Designing a minibinder against D-aminoacyl-tRNA deacylase

How can a small protein grip a surface where acidic and amide side chains surround a few hydrophobic ones? Polar groups give up water when buried, so they need replacement partners. That is the problem at this site, made of helices, loops and strands, on D-aminoacyl-tRNA deacylase from Streptococcus agalactiae serotype Ia. All structures and outcomes here are computed predictions, and real binding may differ.

Target sequence: MKIIIQRVNQASVSIEDDVVGSIEKGLVLLVGIAPEDTTEDIAYAVRKITSMRIFSDDEGRMNLSIQDIKGSVLSISQFTLFADTKKGNRPAFTGAADPVKANQFYDIFNQELANHVSVETGQFGADMQVSLINDGPVTIVLDTKNK

Starting binder: EEEYSADFEATVDGETVEGYVEVTLKKGKITRMKAKVKDEDGKKYIDASEYGIFLYVKVEDDKLKIQAQPKDFKKLKDVDDEDFKVTVKNQKKR

Backbone model:
């Protein structure tokens, strides 16, 4: 799995100008599912996302997790994270999983994450507008194949 | 906002595991989920994923539908439902 993690003060996702998910303080996840992913990749990603100390404590130090602050996740499916840009100016996305399996695996990931924090989502495969205020900025790339 | 709960029984690798699930939906989408199973001693509930079971949960027509996935999904070809039966019991909606 490849996940772009952005710390936010607020974020939302819209489809045709209808807001279908929104959060205040928390994380935006851009989530890409690979063909070789397993439930072990899900377990690793959920553990890292929920335990990562990237929120400020009362002394201004990054000692708090999303669970400590009772923050929320906005999870967005993003197969373009598997773009191959090495040749030409037209990306190839051959590293992404089959859409049906990717959707199911993405739902399992969100449900496992929802065991720990509140999770809001867009719609898998829809044209979405994501609005966010990155707080920091703090942006982290999580690759479950490169532990 | 809707809440559902149920008890379940799953059979994984010939072993029966008992647990429960609680889900919160907002606009038809699960926003919170709690999935617990009894540990080997039968005295304590732990996360189902910590036991090595991943649930796939849907709510259709006010019914919880639960499928159990093993820890290693790559070993499950397209024969997905018959090896991982889940019995749903005592369903409630609040």
């Amino acid at each position: 799995m490849k996940i772009i993690i952005q710390r936010v003060n607020q974020a939302s996702v819209s489809i045709e100008d209808d807001v279908v998910g929104s959060i205040e303080k928390g994380l935006v996840l851009l989530v890409g599912i690979a063909p070789e992913d397993t439930t072990e990749d899900i377990a690793y990603a959920v553990r890292k996302i929920t335990s990562m100390r990237i929120f400020s404590d009362d002394e201004g130090r990054m000692n708090l997790s999303i669970q400590d602050i009772k923050g929320s996740v906005l999870s967005i499916s993003q197969f373009t994270l598997f773009a191959d840009t090495k040749k030409g100016n037209r990306p190839a996305f051959t590293g992404a999983a089959d859409p049906v399996k990717a959707n199911q695996f993405y739902d399992i990931f969100n449900q496992e994450l929802a065991n720990h924090v509140s999770v809001e989502t867009g719609q898998f495969g829809a044209d979405m507008q994501v609005s966010l205020i990155n707080d920091g900025p703090v942006t982290i790339v999580l690759d479950t194949k490169n532990k | 906002e809707e809440e559902y709960s149920a008890d379940f029984e799953a059979t994984v690798d010939g072993e029966t595991v008992e647990g429960y699930v609680e889900v919160t939906l907002k606009k038809g989408k699960i926003t919170r989920m709690k999935a617990k199973v009894k540990d080997e001693d039968g005295k304590k509930y732990i996360d189902a994923s910590e036991y090595g079971i991943f649930l796939y949960v849907k709510v259709e027509d006010d019914k919880l539908k639960i499928q159990a996935q093993p820890k290693d999904f790559k070993k499950l070809k397209d024969v997905d439902d018959e090896d991982f039966k889940v019995t749903v019991k005592n369903q409630k909606k609040r």

Each trial mutates the baseline, the best binder so far. Mutations are carried forward only where stated.

1. What does p.Thr31Ser + p.Ser49Ala + p.Asp78Val do? It ranks lower. Binder Ser31 keeps the backbone pairing with target Val119 but, lacking threonine's methyl, stops packing against it. Binder Ala49 has no hydroxyl to bond with target Glu112, and position 78 makes no lasting contact. Either loss could contribute.

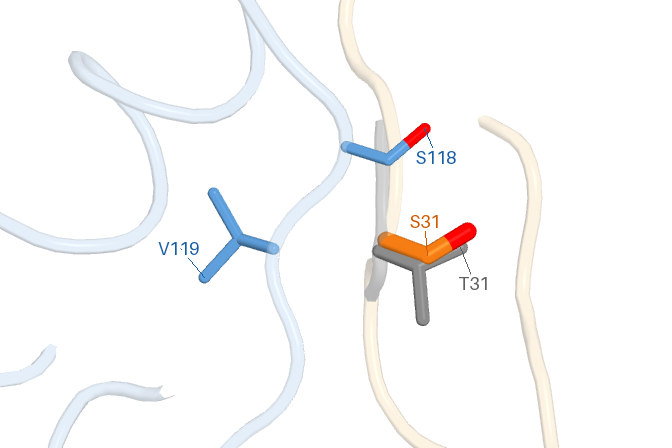
Mutation p.Thr31Ser, with the old side chain gray, the new orange, and target Ser118 and Val119 blue. Here and below, any dashes link polar atoms that lie close in one sampled model; some don't hold up in repeat predictions, and the text doesn't count them.

2. How does p.Asp47Pro + p.Tyr56Phe + p.Lys71Pro fare? The variant ranks worse. Hydrogen bonds from binder positions 47 and 56 to target Asn115 and Asp107, respectively, disappear, although Pro71 gains backbone bonds to target Thr39 and Glu40. Proline at 47 may also strain its strand.

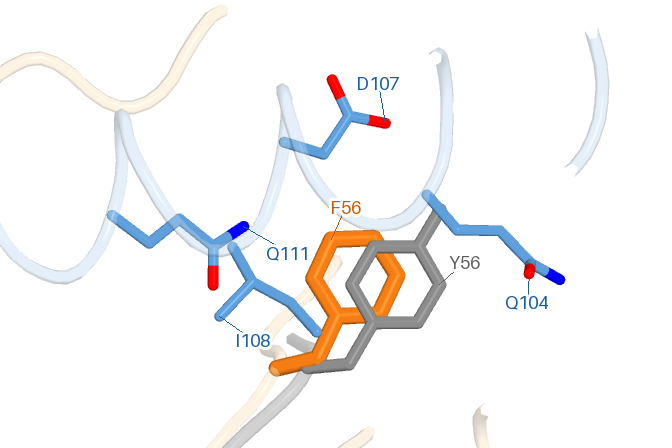
Mutation p.Tyr56Phe beside target Gln104, Asp107, Ile108 and Gln111.

3. What follows from p.Met33Val + p.Glu40Lys + p.Phe54Met? The set is predicted to be deleterious. Binder Val33 packs against target Ala114 instead of Gln111 and loses the backbone bond to Asn115. Binder Met54 trades target Ile42 and Ala43 for Ile108, while binder loop position 40 stays off the interface. The effects cannot be separated.

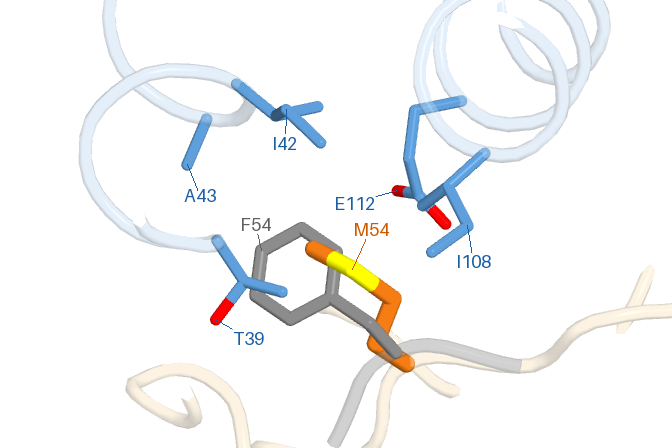
Mutation p.Phe54Met among target Thr39, Ile42, Ala43, Ile108 and Glu112.

4. Where does p.Arg32Met + p.Asp47Gln + p.Gln67His rank? Far lower, with no reliable placement on the target. In the baseline, binder Arg32 bonds to the backbone of target Ala114 and lies against Val117 and Ser118. Methionine lacks arginine's hydrogen-bond donors, which may matter.

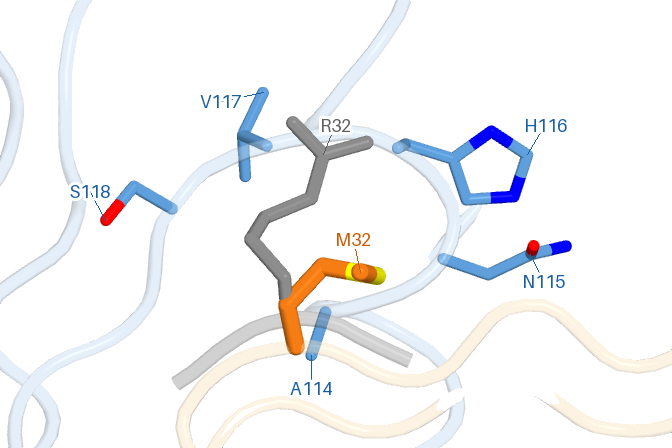
Mutation p.Arg32Met, overlaid on the baseline pose, with target Ala114 through Ser118.

5. What about p.Arg32Thr + p.Ser49Lys + p.Phe73Val? It is predicted to diminish binding greatly, and the docking is uncertain. The replaced side chains had bonded to target Ala114 and Glu112 and covered Thr39 and Phe105, so several patches may suffer together.

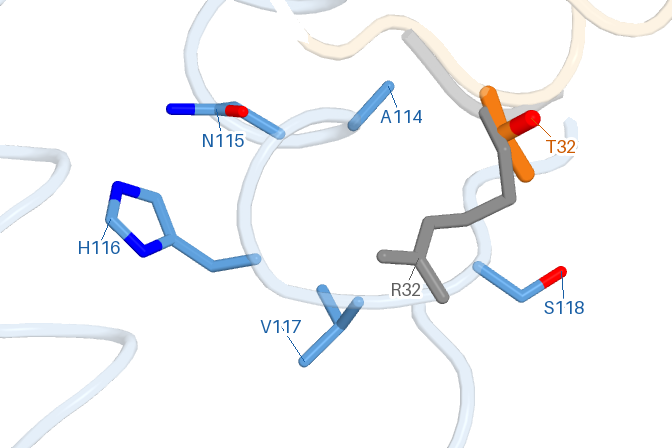
Mutation p.Arg32Thr, overlaid on the baseline pose, with target Ala114 through Ser118.

6. How does p.Lys29Met + p.Met33Phe + p.Phe73Trp compare? It ranks far worse, without a trustworthy complex. Methionine cannot reproduce the side-chain bond from binder Lys29 to the backbone of target Thr121. The larger residues at 33 and 73 might also crowd the interface.

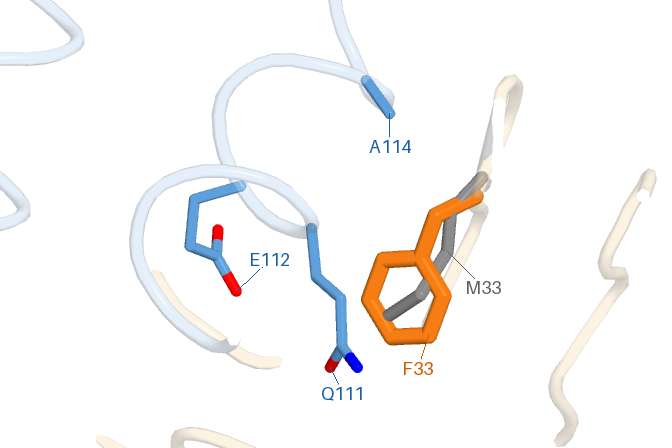
Mutation p.Met33Phe near target Gln111, Glu112 and Ala114.

7. What comes of p.Lys27Ser + p.Met33Phe + p.Leu55Lys? The prediction is strongly deleterious, and the binder's position is unresolved. Binder Lys27 and Leu55 only grazed the target, whereas Met33 rested against target Gln111. Suspicion falls on Phe33, though a charge at 55 could disturb the binder's own sheet.

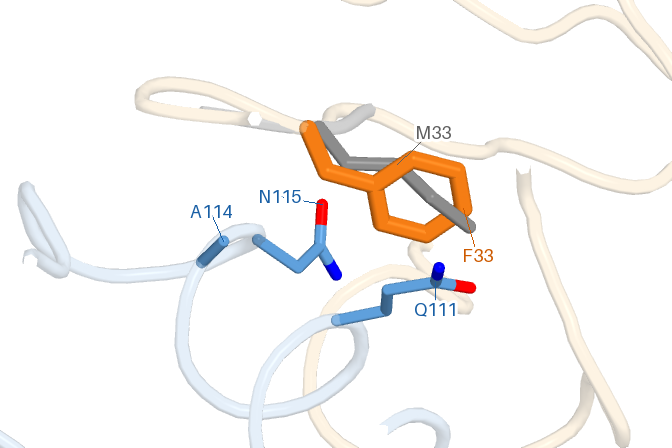
Mutation p.Met33Phe, overlaid on the baseline pose, with target Gln111, Ala114 and Asn115.

8. What is the effect of p.Lys26Phe + p.Ala35Ile + p.Phe73Tyr? The design ranks much lower. Binder position 26 loses its salt bridge to target Glu120. Binder Tyr73 bonds to target Thr39 through the backbone but gives up packing on Thr39 and Phe105. Position 35 still only brushes target Asn115. The lost charge pair and packing are both plausible causes.

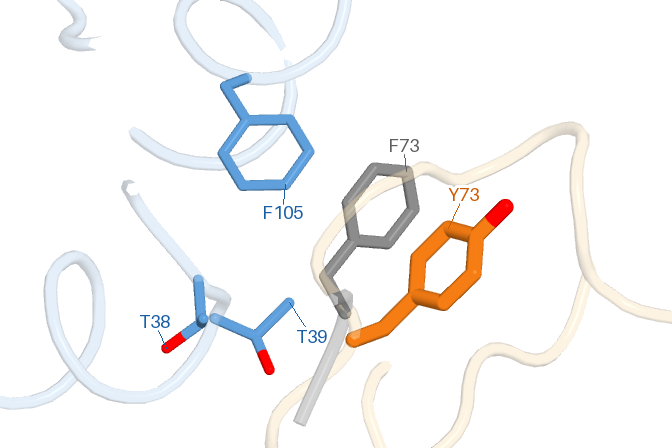
Mutation p.Phe73Tyr beside target Thr38, Thr39 and Phe105.

9. How does p.Phe54Met + p.Gln69Met + p.Lys71Arg fare? It ranks higher and becomes the baseline. Binder Met54 keeps phenylalanine's partners and adds target Ile108, which binder Met69 also reaches. Flexible nonpolar chains seem to suit this helical surface. Binder Arg71 forms a salt bridge with target Glu40 and backbone bonds to Thr39 and Glu40, though it approaches the like-charged target Arg47. Binder Asp47 and Ser49 lose their hydrogen bonds, which suggests those are dispensable.

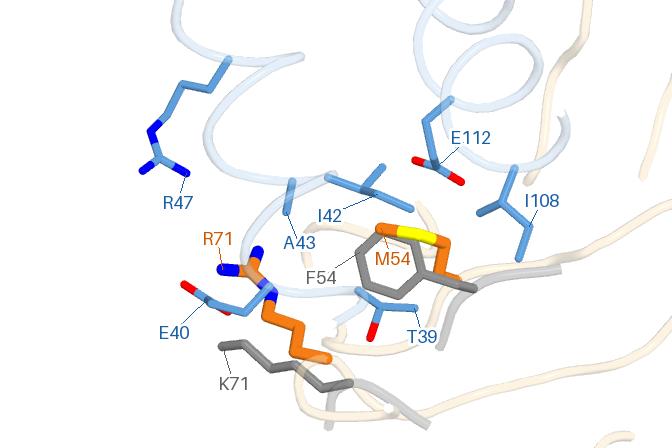
Mutations p.Phe54Met + p.Lys71Arg with target Thr39, Glu40, Arg47 and Ile108.

10. What does p.Met33Val + p.Val59Leu + p.Asn90Asp do? Predicted binding diminishes sharply. Binder Val33 retains methionine's partners, target Gln111 and Ala114, and neither other position engages the target. Backbone bonds from binder Ala35 to target Asn115 and binder Lys74 to target Lys101 vanish, but the contacts hardly explain so large a drop.

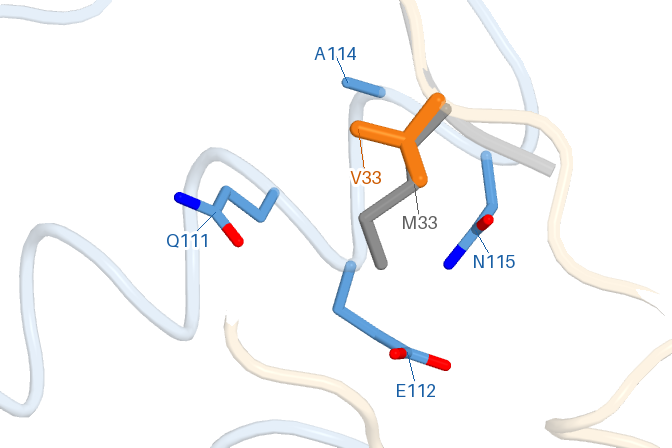
Mutation p.Met33Val near target Gln111, Glu112, Ala114 and Asn115.

11. Where does p.Met54Tyr + p.Leu55Arg + p.Tyr56Gln rank? Lower than the baseline. Binder Arg55 gains a salt bridge to target Glu112, but Tyr54 lets go of target Ile42, Ala43 and Ile108. Binder Gln56 keeps the bond to target Asp107 while losing Ile108 and Gln111. The lost packing probably outweighs the new charge pair.

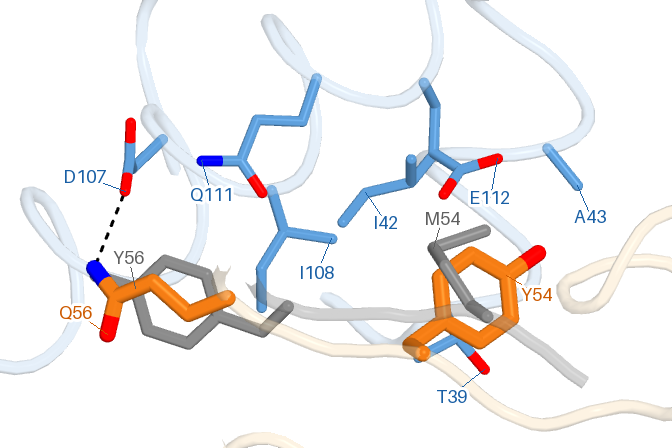
Mutations p.Met54Tyr + p.Tyr56Gln with target Ile42, Ala43, Asp107, Ile108 and Gln111.

12. What follows from p.Met54Leu + p.Arg71Pro + p.Leu76Pro? The combination is predicted to be deleterious. Binder Leu54 misses target Ala43 and Ile108, and Pro71 forfeits the bonds to target Thr39 and Glu40. Binder Pro76 withdraws from target Gln104 and Ile108 and may distort its own helix.

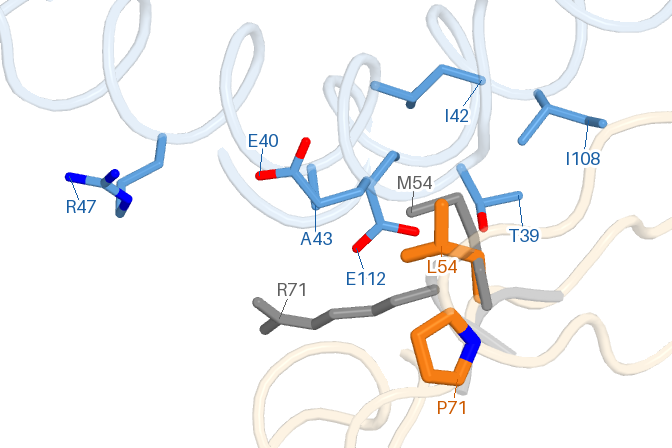
Mutations p.Met54Leu + p.Arg71Pro with target Thr39, Glu40, Ala43 and Ile108.

13. What about p.Ala35Ser + p.Arg71Leu + p.Lys75Asp? This set is predicted to boost binding and is carried forward. Binder Ser35 adds a hydroxyl bond to target Asn115. Binder Leu71 keeps the backbone bonds to target Thr39 and Glu40, shedding both the salt bridge and the possible repulsion from target Arg47. Binder Asp75 makes no lasting contact. The salt bridge thus appears unnecessary, although no mutation can be credited alone.

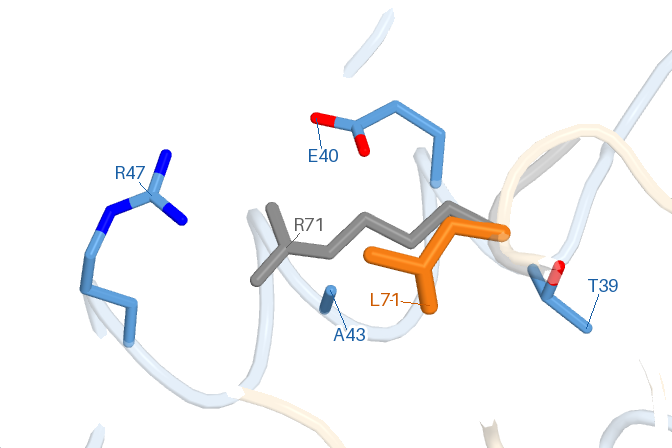
Mutation p.Arg71Leu beside target Thr39, Glu40, Ala43 and Arg47.

14. How does p.Lys26Arg + p.Met33Phe + p.Lys34Asp compare? It ranks far worse. Although still positive, binder Arg26 loses the salt bridge to target Glu120. Binder Phe33 keeps methionine's partners and Asp34 stays peripheral, yet neighbouring Arg32 and Ser35 lose side-chain bonds to target Ala114 and Asn115. The strand may sit less snugly.

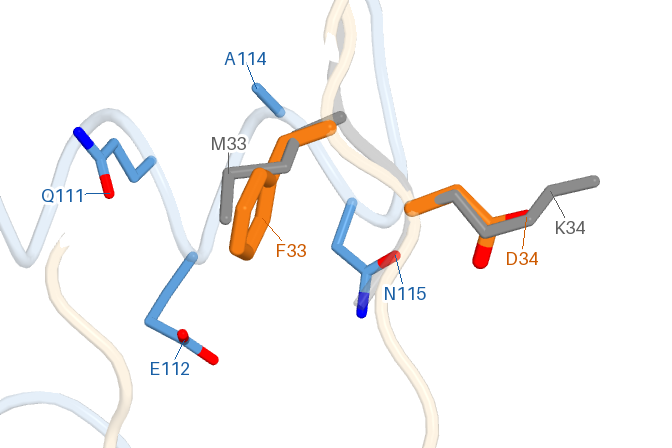
Mutations p.Met33Phe + p.Lys34Asp near target Gln111, Glu112, Ala114 and Asn115.

15. What comes of p.Ile30Ser + p.Leu55Arg + p.Leu71Asp? A much lower rank. Binder Ser30 and Asp71 preserve the earlier contacts. Binder Arg55 engages target Glu112 and Asn115, while binder Ser35 loses its hydroxyl bond to the latter. Contacts explain little here, but Asp71 may repel target Glu40, and Ser30 may weaken the binder's fold.

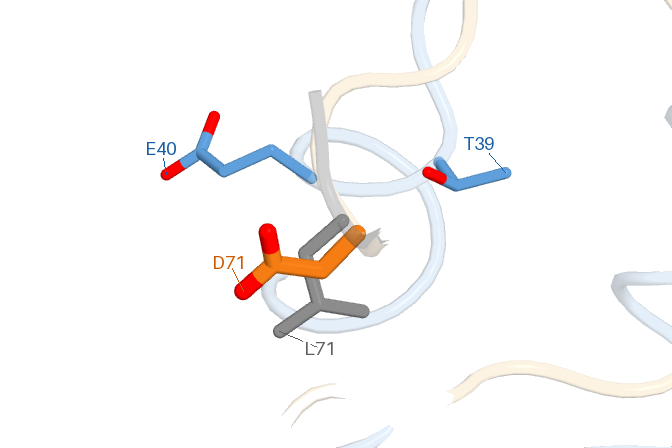
Mutation p.Leu71Asp beside target Thr39 and Glu40.

16. What is the effect of p.Met33Phe + p.Leu55Arg + p.Met69Ser? It is predicted to be strongly deleterious, and no dependable complex emerges. Binder Ser69 is probably too short to reach target Ile108 as methionine did. Every variant carrying Phe33 or Arg55 ranks lower, though neither is tested alone.

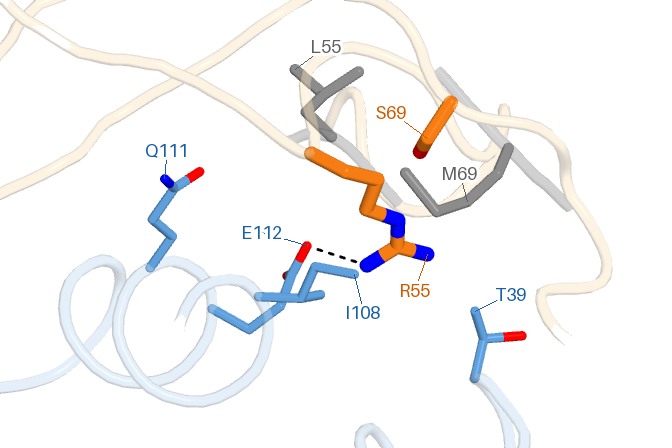
Mutations p.Leu55Arg + p.Met69Ser with target Thr39, Ile108, Gln111 and Glu112.

The best design comes from trial 13. It ranks better than the start, has a confidently predicted interface, and carries p.Ala35Ser + p.Phe54Met + p.Gln69Met + p.Lys71Leu + p.Lys75Asp.

Final binder: EEEYSADFEATVDGETVEGYVEVTLKKGKITRMKSKVKDEDGKKYIDASEYGIMLYVKVEDDKLKIQAMPLDFKDLKDVDDEDFKVTVKNQKKR

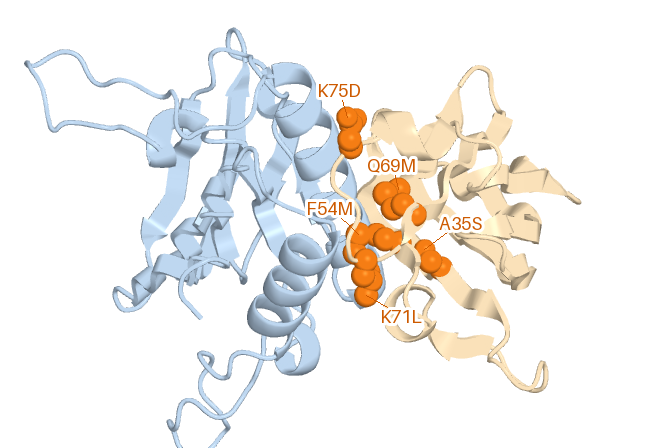
The final complex, with the target pale blue, the binder pale orange, and side chains that differ from the start as orange spheres.

What does this target want? The predictions favor a binder strand that pairs with the backbone of target Val119 and Ala114. Along that strand they favor Thr31 for packing, Arg32 as a hydrogen-bond donor, unbranched Met33, and a small hydroxyl at 35 facing target Asn115. Nearby, binder Lys26 supplies a counter-charge for target Glu120.

They also favor nonpolar cover for target Ile108 from binder Met54, Met69 and Tyr56, whose hydroxyl reaches target Asp107. In the binder's loop, uncharged Leu71 holds target Thr39 and Glu40 through its backbone, while Phe73 packs against target Thr39.

Choices to avoid, judged only from combined mutations, include valine or phenylalanine at binder position 33, positive charge at 55, aspartate at 71, proline at 47, 71 or 76, and replacement of Lys26, Arg32, Tyr56 or Phe73. Despite the site's acidity, the predictions seem to reward close packing and backbone hydrogen bonds more consistently than added salt bridges.